The target is UPF0235 protein A3G31_00635, from bacteria.

Target sequence: MQKTLLKIKVTPRSSKNEVKELSDGVLRIRLTSPPTEGKANEHLVKFLAEIFNIKKSDIRIVSGFKSREKLVEISAKSIQIPTIKKV

Starting antibody Fv, with heavy chain (HC) and light chain (LC) each numbered sequentially: VH: QVQLQQSGAELAKPGASVNLSCKASGYTFTNYPMHWVKQRPGQGLEWIGYILAVLNLMSYNQQFKDKATLTADKSSSTAYMQLSRLTYEDSSVYYCARTRKPFYESNPGLGVWGTGTTVTVSS VL: DVLMTQIPLSLPVSLGDQASISCRSSQNLVNFAGINLLEWYLQKPGQSPKLLIYKASNRASGVPDRFSGSGSGTDFTLKISRVEAEDLGVYYCFQSLKLPYTFGSGTKLEIK

Structure prediction before any mutation:
Amino acid sequence: MQKTLLKIKVTPRSSKNEVKELSDGVLRIRLTSPPTEGKANEHLVKFLAEIFNIKKSDIRIVSGFKSREKLVEISAKSIQIPTIKKV
Amino acid sequence: QVQLQQSGAELAKPGASVNLSCKASGYTFTNYPMHWVKQRPGQGLEWIGYILAVLNLMSYNQQFKDKATLTADKSSSTAYMQLSRLTYEDSSVYYCARTRKPFYESNPGLGVWGTGTTVTVSS
Amino acid sequence: DVLMTQIPLSLPVSLGDQASISCRSSQNLVNFAGINLLEWYLQKPGQSPKLLIYKASNRASGVPDRFSGSGSGTDFTLKISRVEAEDLGVYYCFQSLKLPYTFGSGTKLEIK
């Protein structure tokens, strides 16, 4: 099964959940959750599941549990919604 | 195999808007940021911004945030740039360009370029 | 914004000459993994830009080995060991580390 590694930098205690920026393969994500490890990590997994339309079980934080900088593994066939007509 | 087909030349009057298109083929459109670049006649290249369709994520050079609007249609694999309130200084060739690698890899360059769309603003 | 300064702005050559183009950035272009996010593009007359070099020194697919990129941090060089007619055009450096991304002003490689 395909595995994709995402580099994520989290800013907790934000006014809304959003993907703020992509630069150099790093997604900068703002979350409303408190910065505590358990709540921020749980919220991140929920948010990623929503925006990539995948199950939470397909998402695993592999490093950076106590850090704003996290490496997240996606174990899903695709992290996109296929919408392409053949040209 | 990978191709970016840009729409044809535009002739517009000052104050008007134009919508430029960049149709992608041969790859997974939504996972690669699509960049837009401006080149005035005889001048250098200016980075406008990108759109990453899978996340509907856009980034703009500050100089263009009130000029350009980037959108994408996932079903047709087409990126769009709308230029608004045209002035003579908007007369340029506009390129779309795709990164070499998907968004989750380090940014390794703009490996695929469209042929450019010439916009001429004339009264 | 990161300012990209190219020297020279115009580089007249004879075919077969070695050419050297300098690019200096106002900020360090090394990312978290130690990689320089500096690229070189060639725009031949009447054509779209084409990627030559990425990560400061890696040649893009189909680029002849007479092109080489070097440098690190803020100072970068593109060299062409023996200029051919197809190499004429305008060369741009480009930083892709920090938004907004920025091009250098360009170096026109032209026949003496």
């Amino acid at each position: 099964m395909q595995k994709t590694l995402l580099k994520i930098k989290v800013t907790p205690r934000s006014s809304k959940n959003e993907v703020k920026e992509l630069s150099d393969g790093v997604l900068r994500i703002r979350l409303t959750s408190p910065p505590t490890e358990g709540k921020a990590n749980e919220h991140l997994v929920k948010f990623l599941a929503e925006i990539f339309n995948i199950k939470k079980s397909d998402i695993r934080i592999v490093s950076g549990f106590k850090s704003r900088e996290k490496l997240v593994e996606i174990s899903a066939k695709s992290i996109q919604i296929p919408t392409i007509k053949k040209v | 195999q990978v191709q970016l087909q840009q729409s044809g030349a535009e002739l517009a009057k000052p104050g008007a808007s134009v919508n430029l298109s960049c149709k992608a083929s041969g790859y997974t459109f939504t996972n690669y940021p699509m960049h837009w670049v401006k080149q005035r006649p005889g001048q250098g290249l200016e980075w406008i911004g990108y759109i990453l369709a899978v996340l509907n994520l856009m980034s703009y050079n500050q100089q263009f945030k009130d000029k350009a609007t980037l959108t994408a249609d996932k079903s047709s694999s087409t990126a769009y740039m709308q230029l608004s309130r045209l002035t003579y200084e908007d007369s340029s060739v506009y390129y779309c360009a795709r990164t070499r690698k998907p968004f989750y890899e380090s940014n390794p360059g703009l490996g695929v370029w469209g042929t450019g769309t010439t916009v001429t603003v004339s009264s | 914004d990161v300012l990209m300064t190219q020297i020279p702005l115009s580089l007249p050559v004879s075919l077969g000459d070695q050419a050297s183009i300098s690019c200096r950035s106002s900020q360090n272009l090394v990312n978290f993994a130690g990689i320089n996010l500096l690229e070189w593009y060639l725009q031949k007359p009447g054509q779209s830009p084409k990627l030559l070099i990425y990560k400061a020194s890696n040649r893009a697919s189909g680029v002849p080995d007479r092109f080489s990129g070097s440098g690190s941090g803020t100072d970068f060089t593109l060299k062409i060991s023996r200029v051919e007619a197809e190499d004429l055009g305008v060369y741009y450096c480009f930083q892709s580390l920090k938004l907004p991304y920025t091009f250098g002003s360009g170096t026109k490689l032209e026949i003496k």

All structures here, and every gain, loss or unchanged result in binding, come from computation rather than measurement.

## Design 1: HC F103I

If the binder is given HC F103I, it is predicted to bind the target far worse. Phe103, in CDR-H3, lies against a hydrophobic patch formed by the target's Leu6, Leu22, Leu27, Phe52 and Ile79. With isoleucine, the complex cannot be modeled reliably. A shorter, branched side chain probably cannot replace the broad ring, so the starting design remains the template for further mutations.

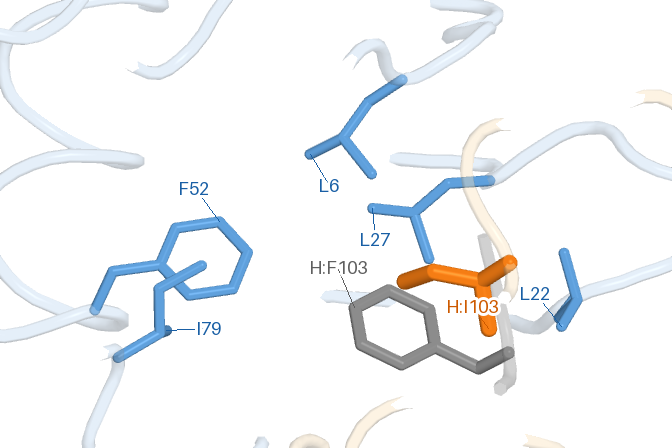
HC F103I, with the old side chain in gray, the new in orange, and target Leu6, Leu22, Leu27, Phe52 and Ile79 in blue. Here and below, any dashes link polar atoms that lie close in one sampled model; the text follows the consensus of the predictions, so the two can differ.

## Design 2: HC N107G

Taken alone, the HC N107G variant is expected to bind more tightly than the template. Asn107, in CDR-H3, only grazes target Asp24 and Gly25. Glycine still brushes Asp24, while HC Tyr104 loses contact with target Ile79. These contacts do not explain the gain, though glycine may let the loop settle more comfortably. This design becomes the template.

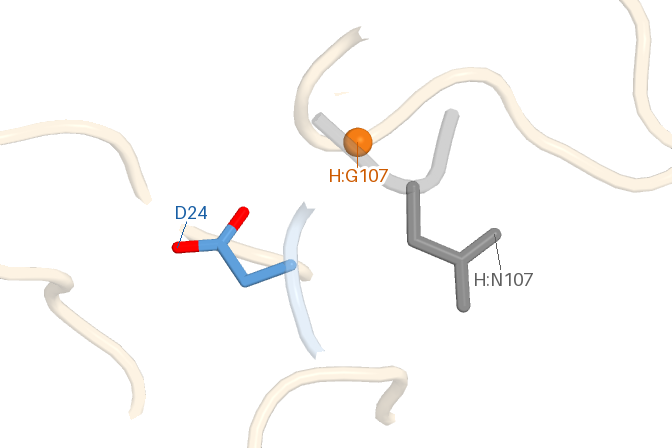
HC N107G beside target Asp24.

## Design 3: HC V54L and N56D

The modeled complex suggests that HC V54L with N56D, both in CDR-H2, tightens binding. Val54 rests against target Ile81, whereas the longer leucine reaches Phe52, and HC Leu55 gains contact with target Val19. Neither asparagine nor aspartate at 56 engages the target steadily. Better hydrophobic packing is a plausible cause, but the two effects cannot be separated. Both mutations enter the template.

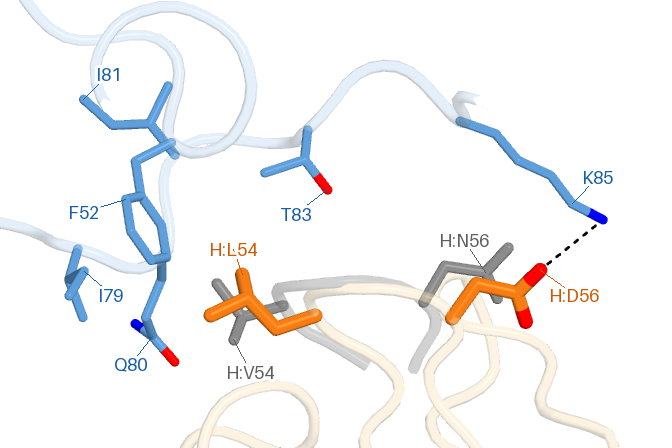
HC V54L and N56D near target Phe52, Ile79, Gln80 and Ile81.

## Design 4: HC Y50L

For HC Y50L, the predicted call is reduced binding. Tyr50, in CDR-H2, lies against target Leu22 and hydrogen-bonds to its backbone. Leucine makes no lasting contact, and LC Asn31 also loses its packing against target Asp24. The position seems to need both the ring's reach and its hydroxyl, so Tyr50 stays.

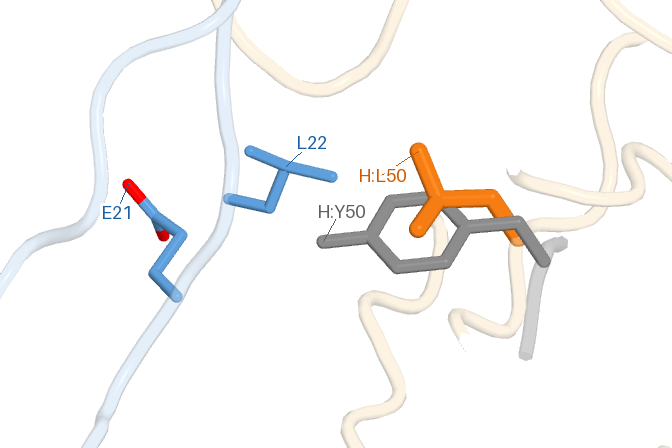
HC Y50L with target Glu21 and Leu22.

## Design 5: HC L55I

Given HC L55I, the binder is predicted to bind about as well as the template. Leu55, in CDR-H2, nestles among target Val19, Leu27, Ile51 and Phe52. Isoleucine gives up Leu27 but holds the others, so similar size and hydrophobicity appear to suffice. With no clear gain, the template keeps leucine.

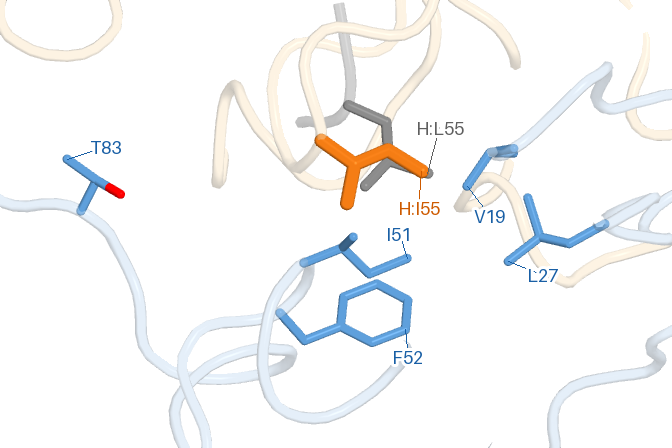
HC L55I among target Val19, Leu27, Ile51 and Phe52.

## Design 6: HC Y50R

On its own, the HC Y50R variant is expected to bind far less tightly than the template. Where tyrosine packs and hydrogen-bonds at target Leu22, arginine yields no dependable model of the complex. Arginine can donate hydrogen bonds, but its flexible, charged side chain is probably a poor substitute for a rigid ring here. The mutation is dropped.

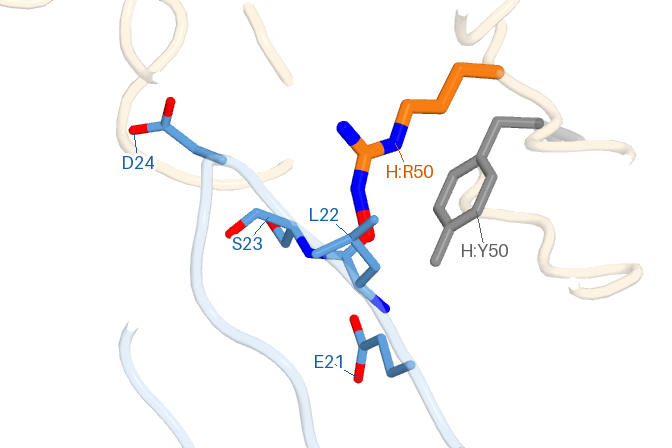
HC Y50R near target Glu21, Leu22, Ser23 and Asp24.

## Design 7: LC Y101N

The modeled complex suggests that LC Y101N loosens binding. Tyr101, in CDR-L3, only skims target Leu22, Ser23 and Asp24, and asparagine has no steady contact at all. So light a touch hardly explains the loss, but the ring may also support neighboring binder loops. Tyr101 is retained.

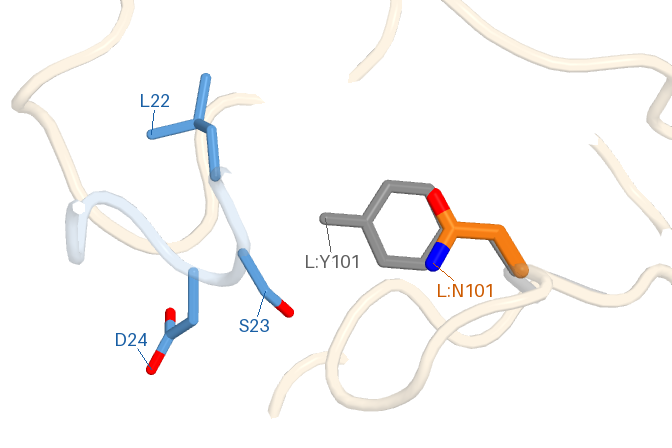
LC Y101N near target Leu22, Ser23 and Asp24.

## Design 8: HC Y104V

Next is HC Y104V, with a prediction of essentially unchanged binding. Tyr104, in CDR-H3, covers target Thr4 and Leu6, and its backbone hydrogen-bonds to Lys7. Valine keeps that bond and trades the packing for contact with target Ile81, which HC Pro102 now meets too. The new contacts may offset the old. The template keeps tyrosine.

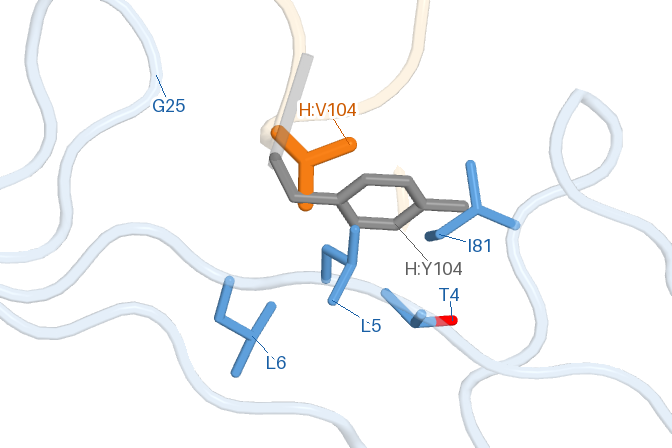
HC Y104V with target Thr4, Leu6 and Ile81.

## Design 9: HC F103L

If the binder receives HC F103L, it is predicted to bind far worse. Of the target patch that phenylalanine spans, leucine holds only Leu27, losing Leu6, Leu22, Phe52 and Ile79. Together with the isoleucine result, this suggests that hydrophobicity needs the ring's size and shape behind it. Phe103 stays.

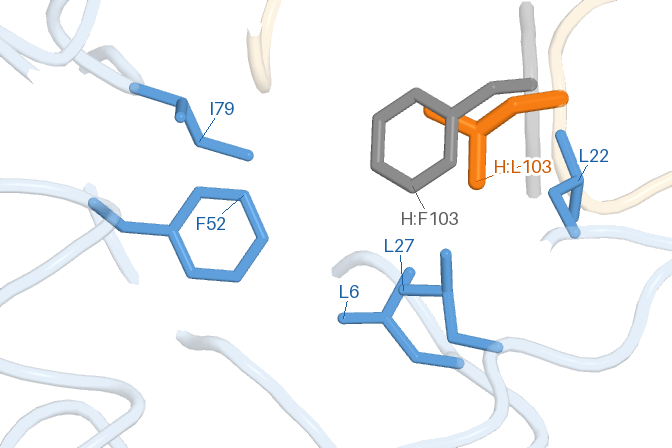
HC F103L with target Leu6, Leu22, Leu27, Phe52 and Ile79.

## Design 10: HC Y104H and LC L99F

Taken together, HC Y104H and LC L99F are expected to leave binding far weaker than the template's. His104 keeps target Thr4 but loses Leu6 and the backbone bond to Lys7. In CDR-L3, Phe99 meets target Glu21 and Ser23, as leucine does. The binder shifts on the target, and HC Tyr50 no longer packs against Leu22. Either mutation could be responsible, and neither is kept.

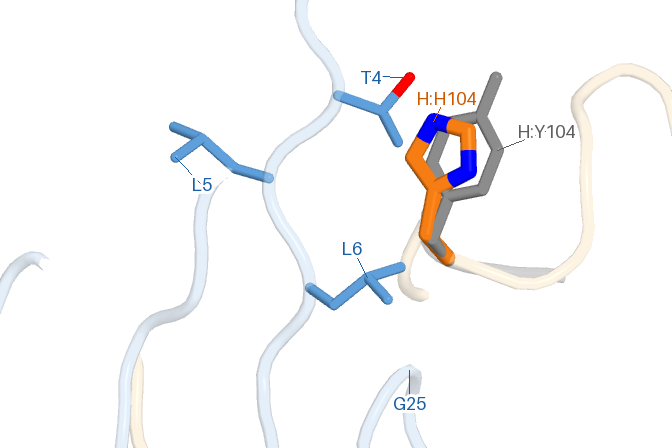
HC Y104H near target Thr4, Leu5, Leu6 and Gly25.

## Design 11: LC L97R

The modeled complex suggests that LC L97R leaves binding about the same. Leu97, in CDR-L3, lightly touches target Ser23 and Asp24, while arginine only brushes Ser23. No salt bridge to Asp24 appears, a reminder that nearby opposite charges need not pair. The template is unchanged.

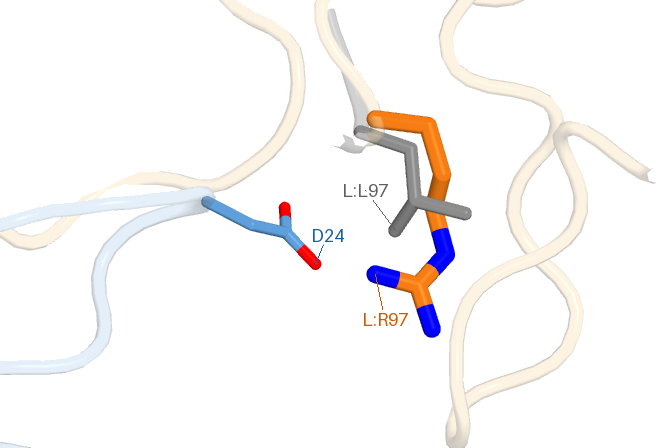
LC L97R near target Asp24.

## Design 12: HC T28Y

With HC T28Y, the predicted call is enhanced binding. Thr28, in CDR-H1, sits against target Gln80, whereas tyrosine makes only glancing contact with Gln80 and Ile84. The larger ring may loosely cover this edge of the site, but the contacts offer no clear explanation. This design becomes the template.

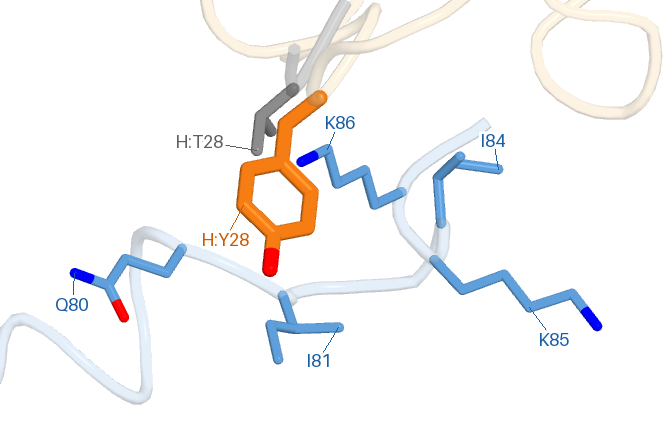
HC T28Y near target Gln80 and Ile84.

## Design 13: HC Y104R

A binder given HC Y104R is predicted to bind worse. Like tyrosine, arginine lies against target Thr4 and Leu6 and keeps the backbone bond to Lys7, so lost contacts are not the explanation. Since valine is tolerated, the cost may come from placing a positive charge beside Leu6 and Lys7. Tyr104 stays.

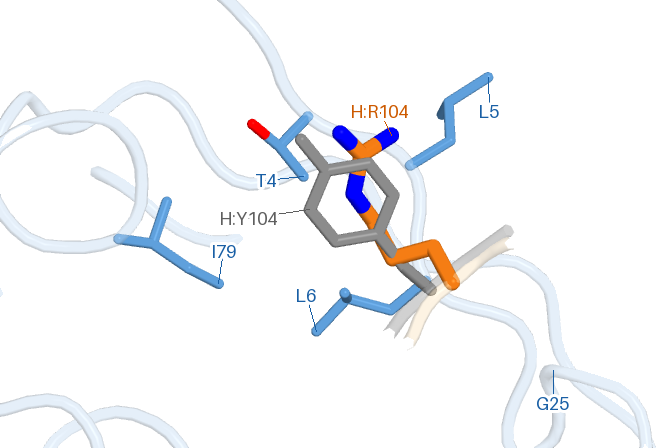
HC Y104R with target Thr4, Leu5 and Leu6.

## Design 14: HC L57N

By itself, the HC L57N variant is expected to bind far less tightly than the template. Leu57, in CDR-H2, lies across target Val19, Glu21 and Leu22. Asparagine keeps Val19 and hydrogen-bonds to its backbone, but lets go of Glu21 and Leu22. The new bond apparently cannot repay the lost nonpolar packing, and leucine is retained.

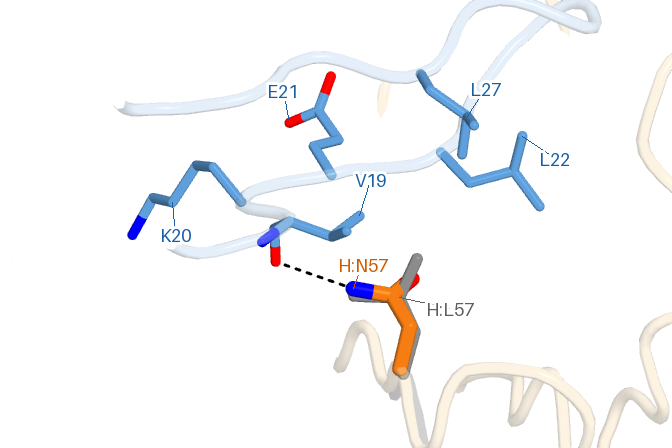
HC L57N with target Val19, Glu21 and Leu22.

## Design 15: HC L55W and S106K

The modeled complex suggests that HC L55W with S106K greatly loosens binding. Trp55 keeps target Leu27 and Phe52 but loses Val19 and Ile51. Ser106, in CDR-H3, hydrogen-bonds to target Asp24, including its backbone, while lysine finds no steady partner.

The binder also shifts, separating HC Leu54 from target Phe52 and HC Phe103 from Leu27, and undoing the packing of LC Asn31 against Asp24. Crowding by tryptophan, loss of the serine's bonds, or both could be the cause. Neither mutation is kept.

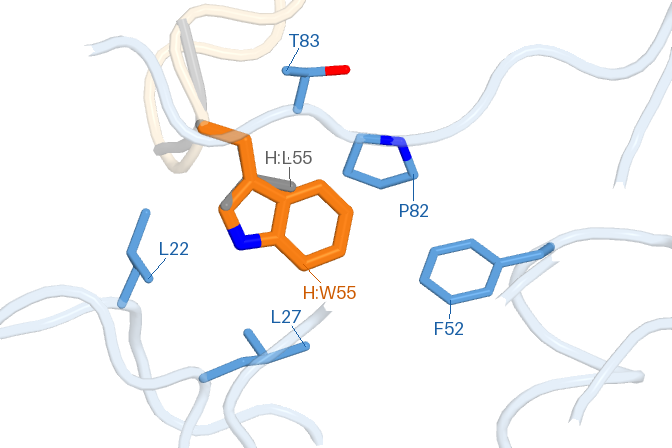
HC L55W near target Leu22, Leu27 and Phe52, with the old binder laid onto the new pose.

## Design 16: LC L99S

For LC L99S, the prediction is reduced binding. Leu99 rests against Glu21 and Ser23 on a target strand, and serine holds neither. Even polar residues offer carbon atoms to pack against, and serine is probably too short to use them. Leu99 stays.

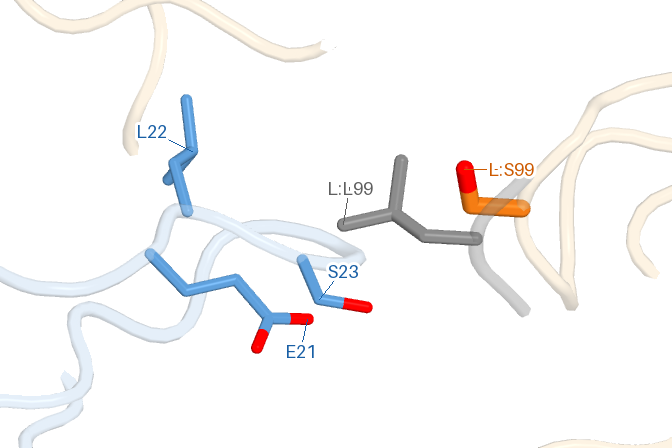
LC L99S near target Glu21, Leu22 and Ser23.

## Design 17: HC G107Y

If the binder is given HC G107Y, it is predicted to bind worse. Tyrosine, like glycine, only grazes target Asp24. LC Leu97 gains a backbone hydrogen bond to target Ser23, but LC Asn31 loses its packing against Asp24. Glycine now outperforms both asparagine and tyrosine, which suggests that this spot favors minimal bulk or a flexible backbone. Gly107 is retained.

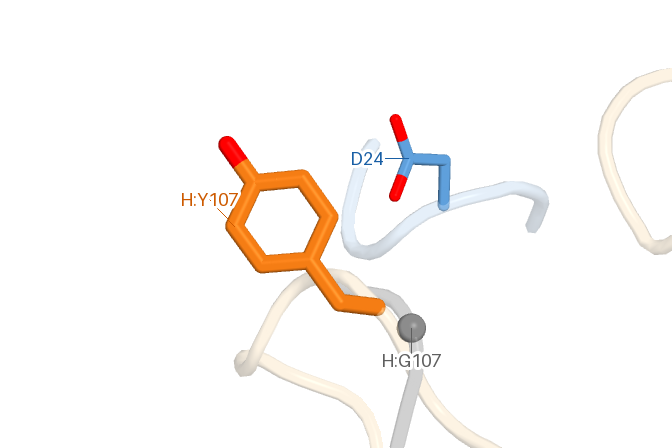
HC G107Y beside target Asp24.

## Design 18: LC L99H

Taken alone, the LC L99H variant is expected to bind less tightly than the template. Histidine, like serine, fails to keep leucine's contacts with target Glu21 and Ser23. Because histidine is not small, nonpolar character or shape probably matters as well as length. The template keeps leucine.

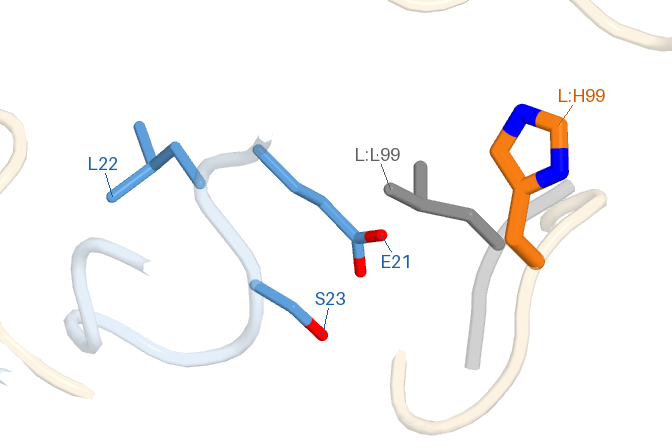
LC L99H near target Glu21, Leu22 and Ser23.

## What the target wants from a binder

The best design overall is Design 12, carrying HC T28Y, V54L, N56D and N107G. Its interface is modeled with confidence, and it is predicted to bind far better than the starting antibody.

Final sequences: VH: QVQLQQSGAELAKPGASVNLSCKASGYYFTNYPMHWVKQRPGQGLEWIGYILALLDLMSYNQQFKDKATLTADKSSSTAYMQLSRLTYEDSSVYYCARTRKPFYESGPGLGVWGTGTTVTVSS VL: DVLMTQIPLSLPVSLGDQASISCRSSQNLVNFAGINLLEWYLQKPGQSPKLLIYKASNRASGVPDRFSGSGSGTDFTLKISRVEAEDLGVYYCFQSLKLPYTFGSGTKLEIK

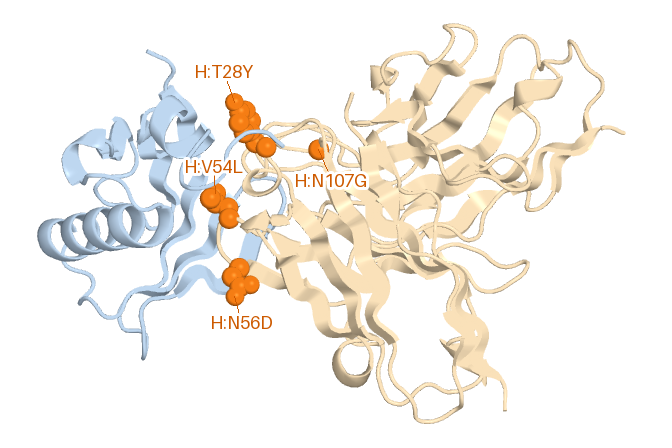
The whole final complex, with the target in pale blue, the binder in pale orange, and side chains that differ from the start as orange spheres.

The predictions favor well-fitted hydrophobic side chains at the center of the site. HC Phe103 supplies a ring for target Leu6, Leu22, Leu27 and Phe52. Beside it, HC 55 takes leucine or isoleucine against target Val19, Ile51 and Phe52, and HC Leu54, introduced together with Asp56, adds to the cover on Phe52. Along the target strand from Val19 to Ser23, the preference is for leucine at HC 57 and LC 99, and for tyrosine at HC 50 to bond with the Leu22 backbone.

Polar contacts surround this core. HC Ser106 and LC Asn31 hydrogen-bond to target Asp24, which LC Leu37 also contacts, and HC Asn31 bonds to the backbone of target Ile79. HC 104 bonds through its own backbone to target Lys7 and accepts tyrosine or valine. Glycine at HC 107 and tyrosine at HC 28 and LC 101 are favored despite little direct contact.

The predictions argue against aliphatic replacements for HC Phe103, leucine or arginine at HC 50, arginine at HC 104, bulk at HC 107, and polar side chains in place of HC Leu57 or LC Leu99.